# Substitutions in a nanobody designed against a flavodoxin-like protein

The target is a flavodoxin-like fold domain-containing protein from Alphaproteobacteria.

Target sequence: MPHLLLVAAHPDPDSFTLALARRMAAAATAAGATVTFHDLYRTAFDPRLTVAEARGQPSDDPLVKAHIHDLVTADALIVLHPNWWGGPPALLKGWIDRVFAPGAAYDFEKKIDEGGLPIPLLRTRAALIVNTSNTAEAREATVFGDPLERMWRDCLLGFCGVQGIDRWVLRIIATSTPEQRAAWLSDAECRVMALLQALTSPRPA

Starting binder, a nanobody numbered sequentially along its chain: QVQLQESGGGLVQAGGSLRLSCAVSGITVSDSTMYWYRQAPGKQRELVAIIFGAGLIMYADSAKGRFTISRDNTKNTVYLQMDNLKPEDTAVYYCNARRGRTKYWGQGTQVTVSS

Predicted structure:
Amino acid sequence: MPHLLLVAAHPDPDSFTLALARRMAAAATAAGATVTFHDLYRTAFDPRLTVAEARGQPSDDPLVKAHIHDLVTADALIVLHPNWWGGPPALLKGWIDRVFAPGAAYDFEKKIDEGGLPIPLLRTRAALIVNTSNTAEAREATVFGDPLERMWRDCLLGFCGVQGIDRWVLRIIATSTPEQRAAWLSDAECRVMALLQALTSPRPA
Amino acid sequence: QVQLQESGGGLVQAGGSLRLSCAVSGITVSDSTMYWYRQAPGKQRELVAIIFGAGLIMYADSAKGRFTISRDNTKNTVYLQMDNLKPEDTAVYYCNARRGRTKYWGQGTQVTVSS
């Protein structure tokens, strides 16, 4: 039975971001996955990295430790958030800072014969990043350079060893019609099914 | 029974090129982080290049601009293309695979660059 970690970040519980998250969680549960859902703005998660954590020590915060456990044990990851200033919301960025911790998501090899090499530790087989956006595609690609693509695919998930990474951007939310939103919600269900199917494809040990 | 087998080494004159291959069995190269290392006589083993499972690539400073790591998922093989070789590149070159903290090493292939 696959374990799906689903993380959503939007302050408004009535946002389309959260509507997508709820639809994806329901589709995954109906398909037989075990779903852990972190609706971050409805939790007490503190986004501020501590001095001890910045120095590489494990977190003492029980909630942070629980989220780390959920990350490292999940077979698949879905993260949903709006594009705010080319980045994730502050709470989600803080979640990344504290949860993708050294010793859990990545490390550096310090053995004498290997000279401090990066060690990706995550065994996540499939990840889907879902961004809601009000930026036109051409402007994102040609003026801004799509910084969320580089951050998620390369700097974070790829560096930490996540095997399959897909990203889905829904734009333009502010001017979307009910028909577009219904289509996007239906597509969200299909994307969950594809993500879960990727876990059953052979990836030899 | 994970196995990594390097090949493609040999003797080459400075300025020349070689292509090293690492044939992998027992694991899938695209599900692993794959490394090339080298070790010159009397020196510590050093990183040359990394290709992560999702395709991110990193190079050591000594390799940038001259060496290219790549992989062929249909052949389950990782490559190191080495161009503009220098005598300082003389070393045994090792392929390494990682899945989490588990490491697998090849036996190495000798590269000798003559002046």
């Amino acid at each position: 039975m696959p374990h799906l970690l689903l993380v959503a970040a939007h302050p408004d519980p009535d946002s389309f971001t959260l509507a997508l998250a709820r639809r994806m969680a329901a589709a995954a549960t109906a398909a037989g996955a075990t779903v852990t859902f972190h609706d971050l703005y409805r939790t007490a998660f503190d986004p501020r990295l501590t001095v001890a954590e910045a120095r590489g020590q494990p977190s003492d915060d029980p909630l942070v430790k629980a989220h780390i456990h959920d990350l490292v044990t999940a077979d698949a990851l879905i993260v949903l958030h709006p594009n705010w200033w080319g980045g994730p919301p502050a709470l989600l960025k803080g979640w990344i800072d504290r949860v993708f911790a050294p010793g859990a998501a990545y490390d550096f090899e310090k053995k004498i014969d290997e000279g401090g090499l990066p060690i990706p530790l995550l065994r996540t087989r499939a990840a889907l990043i879902v961004n809601t956006s009000n930026t036109a595609e051409a402007r994102e690609a040609t003026v801004f350079g799509d910084p969320l693509e580089r951050m998620w695919r390369d700097c974070l998930l790829g560096f930490c060893g996540v095997q399959g990474i897909d990203r889905w951007v829904l734009r333009i939310i502010a001017t979307s019609t009910p028909e577009q939103r219904a289509a996007w919600l239906s597509d969200a269900e299909c994307r969950v099914m594809a993500l879960l199917q990727a876990l059953t494809s052979p990836r030899p040990a | 029974q994970v196995q990594l087998q390097e090949s493609g080494g040999g003797l080459v004159q400075a300025g020349g090129s070689l292509r090293l291959s690492c044939a992998v069995s027992g694991i899938t190269v695209s599900d692993s982080t794959m490394y090339w290392y080298r070790q010159a006589p009397g020196k510590q083993r050093e990183l040359v290049a990394i290709i992560f499972g999702a395709g991110l690539i990193m190079y050591a400073d000594s390799a940038k601009g001259r060496f290219t790591i790549s992989r062929d998922n249909t052949k389950n093989t990782v490559y190191l293309q080495m161009d503009n070789l220098k005598p300082e590149d003389t070393a045994v070159y090792y392929c390494n695979a990682r899945r989490g903290r588990t490491k697998y090493w090849g036996q190495g292939t000798q590269v000798t660059v003559s002046s």

All structures and binding outcomes described here were computed, and none was measured.

## Round 1

In the binder's CDR1, Gly26 and Ile27 both went to Leu, and Thr33 to Ile. Only Thr33 had held a steady contact, against target Pro120.

The resulting binder was predicted to be far looser than the starting design, which was kept. It had no reliable bound position. A larger side chain at 33 may have crowded the proline, although the other substitutions could also have disturbed the loop.

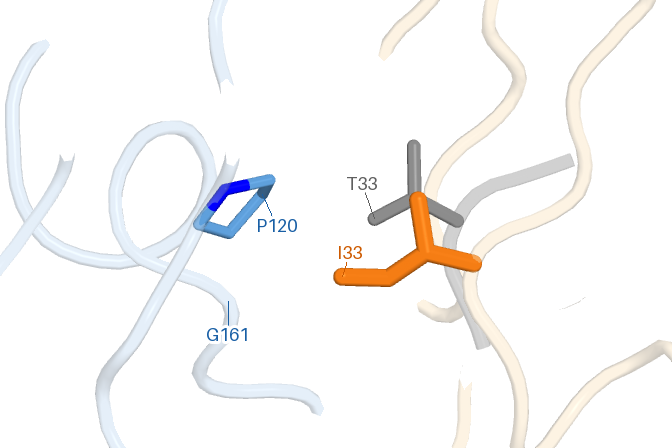
Thr33 to Ile near target Pro120 and Gly161, with the old side chain gray, the new one orange and target residues blue. Throughout, dashed lines are the polar contacts of just the one model drawn; some don't hold up in repeat predictions, and the text doesn't count them.

## Round 2

The binder received Thr28 to Tyr and Thr33 to Ala in CDR1, with Arg99 to Glu and Gly100 to Arg in CDR3. Thr28 had rested on target Pro204, and Thr33 on target Pro120. Arg99 had no steady partner, while Gly100 grazed the target's Ile119, Pro120 and Leu121.

In the model, these substitutions appeared to leave the binder much better at binding, and all four were carried forward. Tyr28 spread across the target's Arg203, Pro204 and Ala205, and Ala33 kept the proline contact. Arg100 lay against target Leu121 and hydrogen-bonded to its backbone. Glu99 had no steady partner, but binder Ala54 now reached target Gln163. The broad ring and the new hydrogen bond plausibly helped, though neither was tested alone.

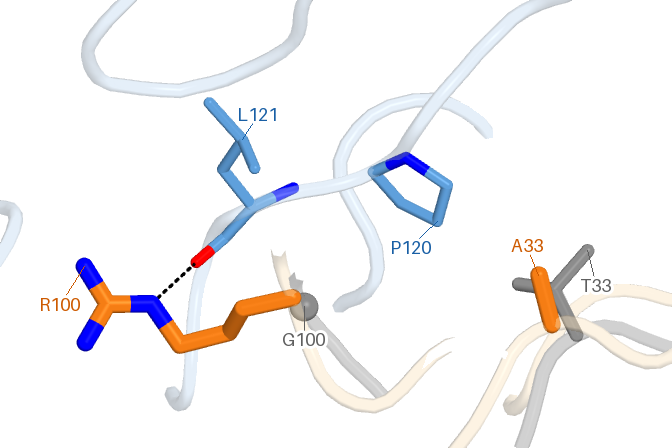
Gly100 to Arg and Thr33 to Ala, with target Pro120 and Leu121.

## Round 3

Next came Val29 to Phe in CDR1, Gly53 to His in CDR2 and Arg101 to Tyr in CDR3. Val29 had no steady contact, and Gly53 only brushed target Gln163. Arg101 had a salt bridge to target Asp107, touched target Leu121 and hydrogen-bonded to the backbone of target Gly103.

According to the structural model, binding decreased greatly, so the round 2 design stayed. The variant's placement was uncertain, and the contacts did not explain which substitution, or which combination, was responsible.

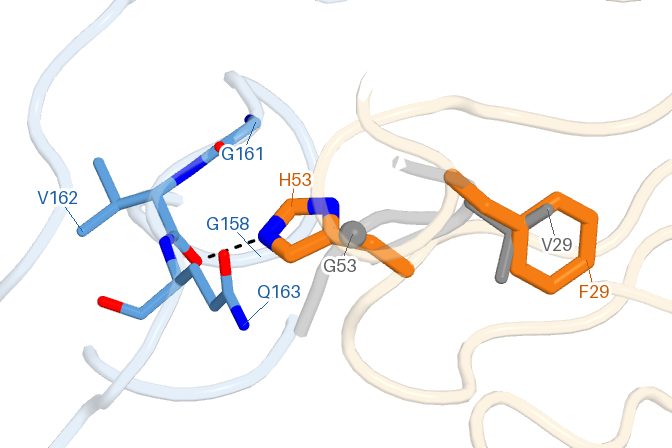
Gly53 to His and Val29 to Phe, with target Gly158, Gly161, Val162 and Gln163.

## Round 4

The substitutions were Tyr35 to Phe in CDR1, and Phe52 to Glu and Leu56 to Val in CDR2. Tyr35 had touched target Leu117 and hydrogen-bonded to the backbone of target Pro118. Phe52 had covered the target's Pro118, Pro120 and Phe159, while Leu56 met its Asp154 and Phe159.

Predicted affinity fell steeply, and the variant, lacking a dependable binding mode, was dropped. Burying a carboxylate against prolines and a phenyl ring was probably costly, and the missing hydroxyl at 35 and shorter reach at 56 may have added to that.

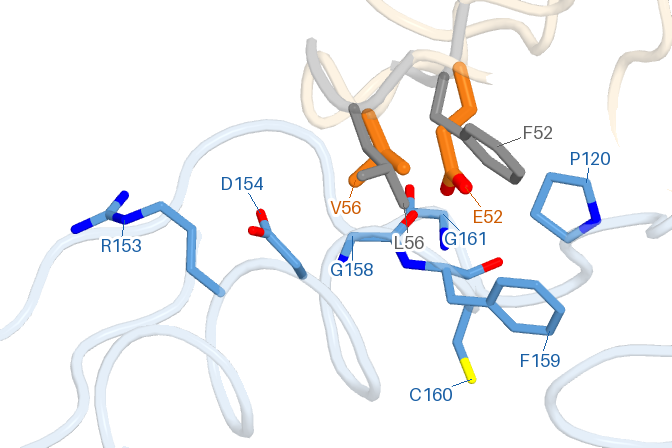
Phe52 to Glu and Leu56 to Val, overlaid on the earlier pose with target Pro120, Asp154 and Phe159.

## Round 5

Phe52 to Ile was combined with Arg98 to Phe and Lys103 to Tyr in CDR3. Phe52 had sat on the target's nonpolar patch around Pro120. Arg98 and Lys103 had both formed salt bridges with target Glu109, and Arg98 also touched target Ile119.

This was computed to be a much looser binder than the best design so far and was discarded. No convincing complex emerged. The target's glutamate had lost its positive partners, a likely penalty, and isoleucine may have covered the patch less well than a flat ring.

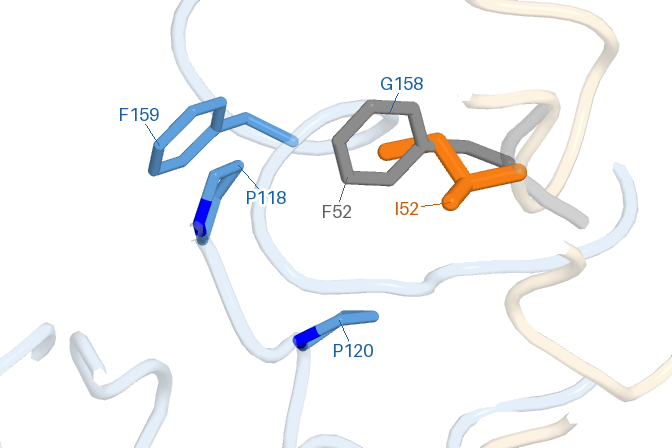
Phe52 to Ile, overlaid on the earlier pose with target Pro118, Pro120 and Phe159.

## Round 6

The binder took Tyr35 to Ile, Tyr59 to Asp in CDR2, and Arg98 to Asn. Tyr35 had engaged the target's Leu117 and Pro118, and Arg98 its Glu109 and Ile119. Tyr59 had no steady contact.

The model suggested far worse binding, with no trustworthy placement, and the round 2 design remained. Isoleucine could not supply tyrosine's hydrogen bond, nor asparagine a salt bridge, so either loss may have mattered.

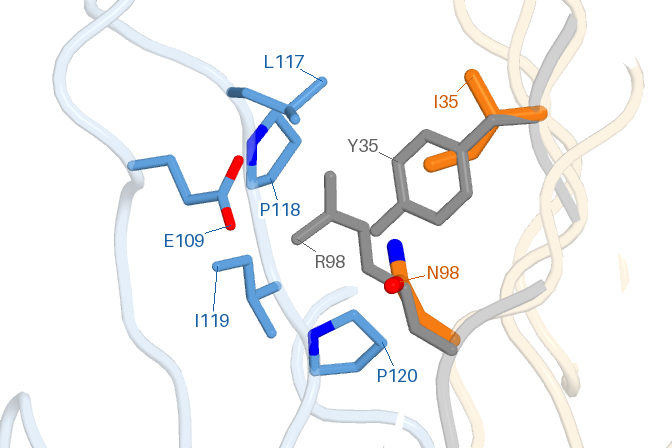
Arg98 to Asn and Tyr35 to Ile, overlaid on the earlier pose with target Glu109, Leu117, Pro118 and Ile119.

## Round 7

Gly53 to His and Arg101 to Tyr returned, now with Ser32 to Tyr in CDR1. Ser32 had no steady partner, Gly53 skimmed target Gln163, and Arg101 engaged the target's Gly103, Asp107 and Leu121.

The structural model indicated increased binding, and this became the best design so far. His53 lay against the target's Pro120, Gly161 and Gln163. Tyr101 hydrogen-bonded to target Asp107 and touched both it and target Ile119 and Leu121. Tyr32 made no steady contact, while binder Tyr35 lost its contact with target Leu117, and binder Ala54 with target Gln163.

Tyrosine probably suited this mixed surface by offering both a hydroxyl and a ring. This variant differed from that of round 3 only at binder positions 29 and 32, so the effect of the shared pair evidently depended on CDR1.

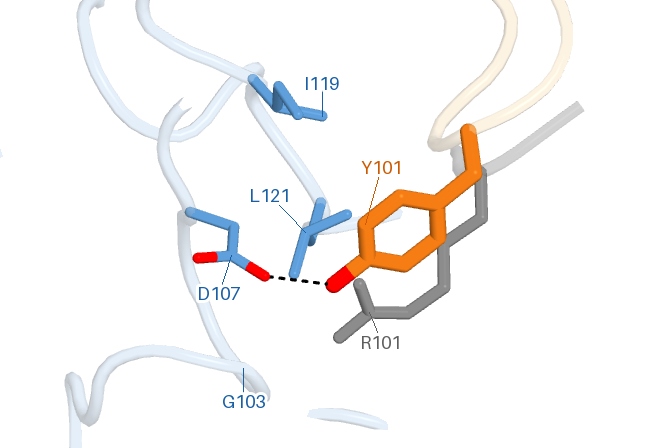
Arg101 to Tyr, with target Gly103, Asp107, Ile119 and Leu121.

## Round 8

Val29 to Phe was joined by His53 to Gln and Met58 to Leu in CDR2. Val29 had no steady contact, His53 had met the target's Pro120, Gly161 and Gln163, and Met58 had rested on target Pro118.

Predicted affinity climbed, and all three substitutions were kept. Gln53 retained target Gly161 and Gln163, Leu58 only grazed target Pro118 and Phe159, and Phe29 had no steady partner. Elsewhere, binder Asp31 gained a hydrogen bond to target Gln163, and binder Tyr35 regained target Leu117. The benefit may therefore have been indirect, through better seating of the loops. Phe29, also present in round 3, was tolerated in this setting.

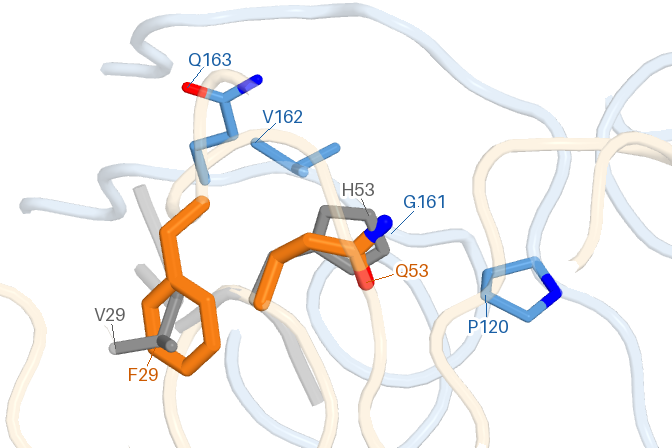
His53 to Gln and Val29 to Phe, with target Pro120, Gly161 and Gln163.

## Round 9

The substitutions were Tyr28 to Phe and Asp31 to Ala in CDR1, with Lys103 to Phe. Tyr28 had lain on target Arg203 and Pro204. Asp31 had a hydrogen bond to target Gln163 and a salt bridge to target Arg203, while Lys103 paired with target Glu109.

The resulting binder was predicted to be far looser than the round 8 design, which stayed. Its position on the target was unresolved, plausibly because charge pairs in separate loops were removed together.

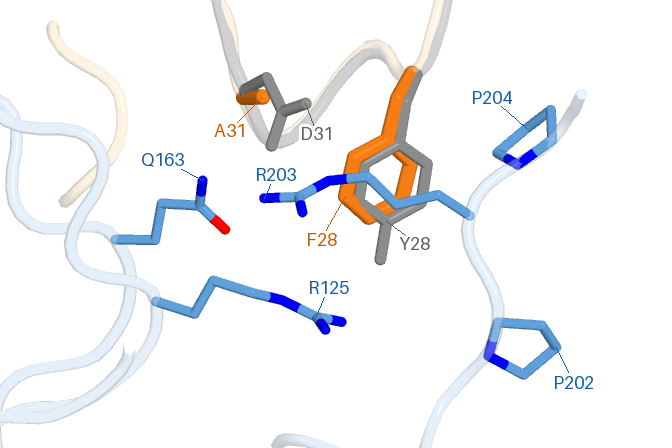
Tyr28 to Phe and Asp31 to Ala, overlaid on the earlier pose with target Gln163, Arg203 and Pro204.

## Round 10

Four binder side chains grew bulkier or became aromatic: Ala33 to Leu, Tyr35 to Trp, Ala54 to Thr in CDR2, and Arg98 to Tyr. On the target, Ala33 had touched Pro120, Tyr35 Leu117 and Pro118, Ala54 Ile165, and Arg98 Glu109 and Ile119.

In the model, the binder appeared much worse at binding and was set aside without a credible pose. Crowding was a reasonable suspect, echoing Ile33 in round 1, but a salt bridge was also forfeited.

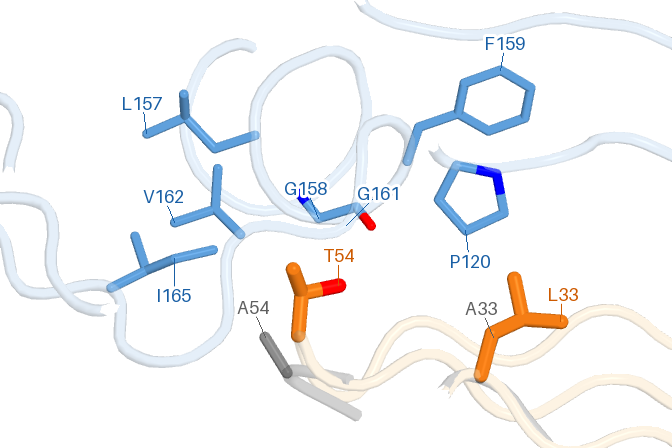
Ala54 to Thr and Ala33 to Leu, overlaid on the earlier pose with target Pro120, Phe159 and Ile165.

## Round 11

This round made Asp31 to Asn, Ala54 to Pro and Tyr101 to Thr. Asp31 had engaged target Gln163 and Arg203, and Ala54 target Ile165. Tyr101 had hydrogen-bonded to target Asp107 and leaned on target Leu121.

According to the model, binding decreased sharply, no reliable complex formed, and the variant was dropped. Asparagine lacked the charge for a salt bridge, proline may have distorted CDR2, and threonine was probably too short to span tyrosine's partners.

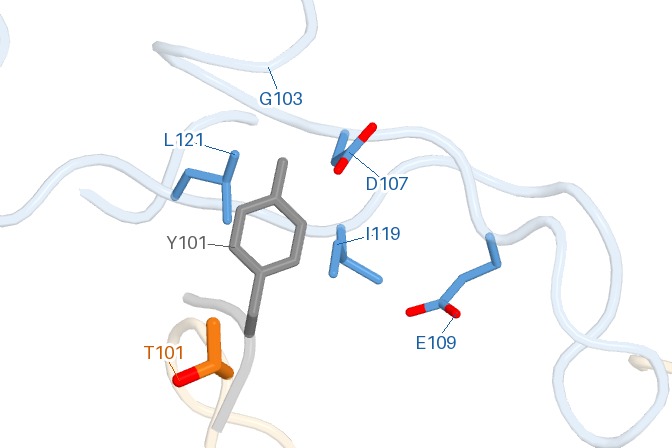
Tyr101 to Thr, with target Asp107, Ile119 and Leu121.

## Round 12

The binder received Tyr28 to Trp, Gln53 to Thr, Arg98 to Lys and Tyr101 to Lys. The old residues had met, respectively, the target's Arg203 and Pro204, Gly161 and Gln163, Glu109 and Ile119, and Asp107 and Leu121.

Computed affinity dropped a long way, and the round 8 design was retained. The binding mode was uncertain despite an aromatic ring at 28 and a positive charge at 98. Side-chain shape may have mattered, but the contacts singled out no cause.

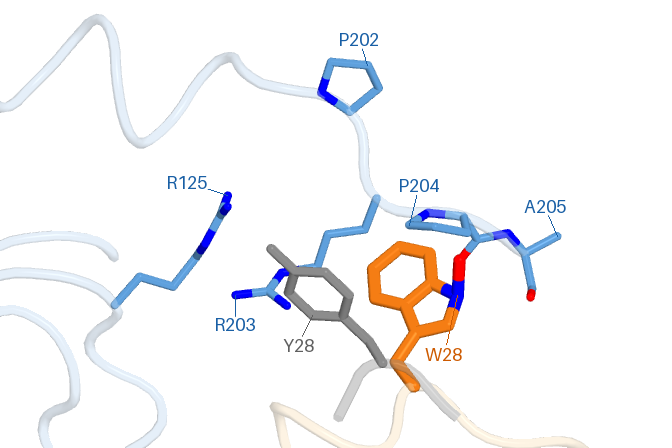
Tyr28 to Trp, with target Arg203, Pro204 and Ala205.

## Round 13

Ser30 to Glu in CDR1 accompanied Phe52 to Tyr and Ala54 to Asn. Ser30 had lightly touched target Gln163, Phe52 had covered the target's Pro118, Pro120 and Phe159, and Ala54 had met target Ile165.

This binder was predicted to be much looser than the best design so far and was not kept. The model could not place it with certainty. Added polar groups at 52 and 54 may have been hard to bury against nonpolar partners.

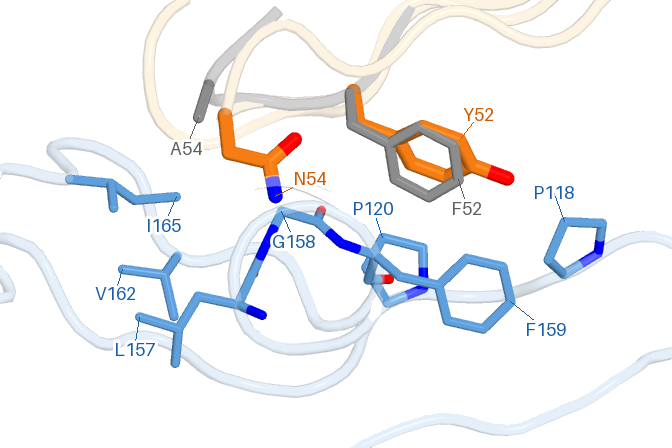
Phe52 to Tyr and Ala54 to Asn, overlaid on the earlier pose with target Pro118, Pro120, Phe159 and Ile165.

## Round 14

The substitutions were Ser30 to Thr, Leu58 to Gly and Tyr101 to Asp. Ser30 had brushed target Gln163, and Leu58 target Pro118 and Phe159, while Tyr101 engaged target Asp107 and Leu121.

The model left this variant far worse at binding, with no dependable pose, and it was discarded. Asp101 would have faced the target's own aspartate, making repulsion plausible, and glycine may have loosened CDR2.

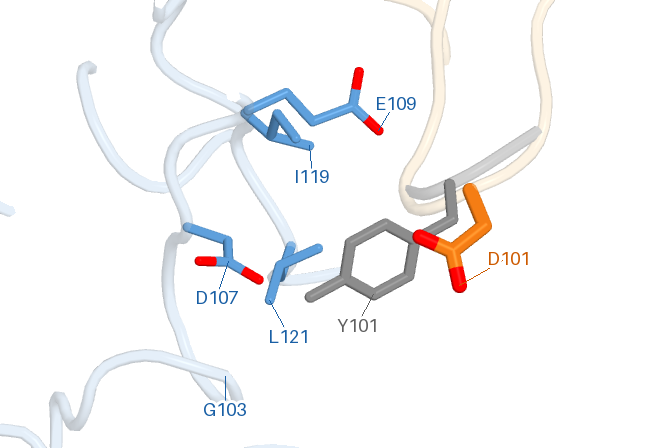
Tyr101 to Asp, overlaid on the earlier pose with target Asp107, Glu109 and Leu121.

## Round 15

Tyr28 to Phe and Tyr101 to Phe came with Ile50 to Leu and Leu56 to Lys in CDR2. On the target, Tyr28 had touched Arg203 and Pro204, Tyr101 Asp107 and Leu121, Ile50 Pro118, and Leu56 Asp154 and Phe159.

The structural model indicated a large decrease in binding and gave no convincing placement, so the round 8 design stayed. Phe101 could not hydrogen-bond to target Asp107, and Lys56 may have suited target Phe159 poorly, although neither effect was isolated.

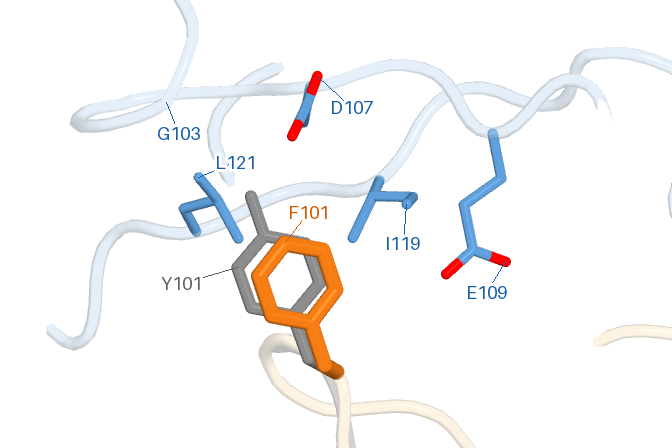
Tyr101 to Phe, overlaid on the earlier pose with target Asp107, Ile119 and Leu121.

## The resulting design

The best overall was the round 8 design, predicted to bind far better than the start and modelled with a confident interface. It carried the new residues Tyr28, Phe29, Tyr32, Ala33, Gln53, Leu58, Glu99, Arg100 and Tyr101. In this complex, binder Glu99 also formed a salt bridge with target Arg123, which binder Arg100 touched as well.

Final binder sequence: QVQLQESGGGLVQAGGSLRLSCAVSGIYFSDYAMYWYRQAPGKQRELVAIIFQAGLILYADSAKGRFTISRDNTKNTVYLQMDNLKPEDTAVYYCNARERYTKYWGQGTQVTVSS

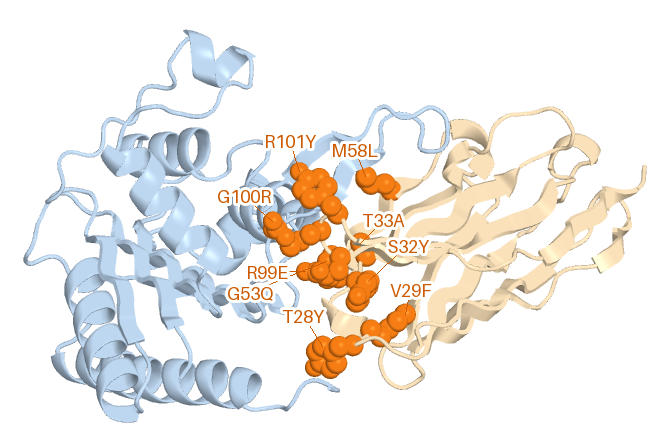
The whole final complex, with the target pale blue, the binder pale orange and side chains that differ from the start as orange spheres.

## What this target wants from a binder

Because substitutions always came in groups, preferences at single positions remained inferences. The predictions favored a largely nonpolar center, with binder Tyr35, Ile50, Phe52 and Leu56 and framework residues Tyr37 and Leu47 covering the target's Leu117, Pro118, Pro120 and Phe159. They favored small side chains at binder positions 33 and 54, facing target Pro120 and Ile165, and the Tyr35 hydrogen bond to the target's backbone.

Around that center, they favored complementary charges: binder Arg98 and Lys103 for target Glu109, binder Asp31 for target Arg203, and binder Glu99 for target Arg123. Binder Arg100 suited the backbone of target Leu121, Tyr28 lay over target Arg203 and Pro204, and Gln53 fitted beside target Gly161 and Gln163. At binder position 101, both accepted residues, arginine and then tyrosine, could reach target Asp107 with a hydrogen-bond donor while resting on target Leu121.

The predictions disfavored combinations that enlarged binder Ala33 or Ala54, replaced Tyr35, Phe52 or Arg98, removed the charge at 31 or 103, or placed an acid opposite target Asp107. They also favored judging substitutions in context, since CDR1 positions with no steady target contact changed how the same interface residues fared.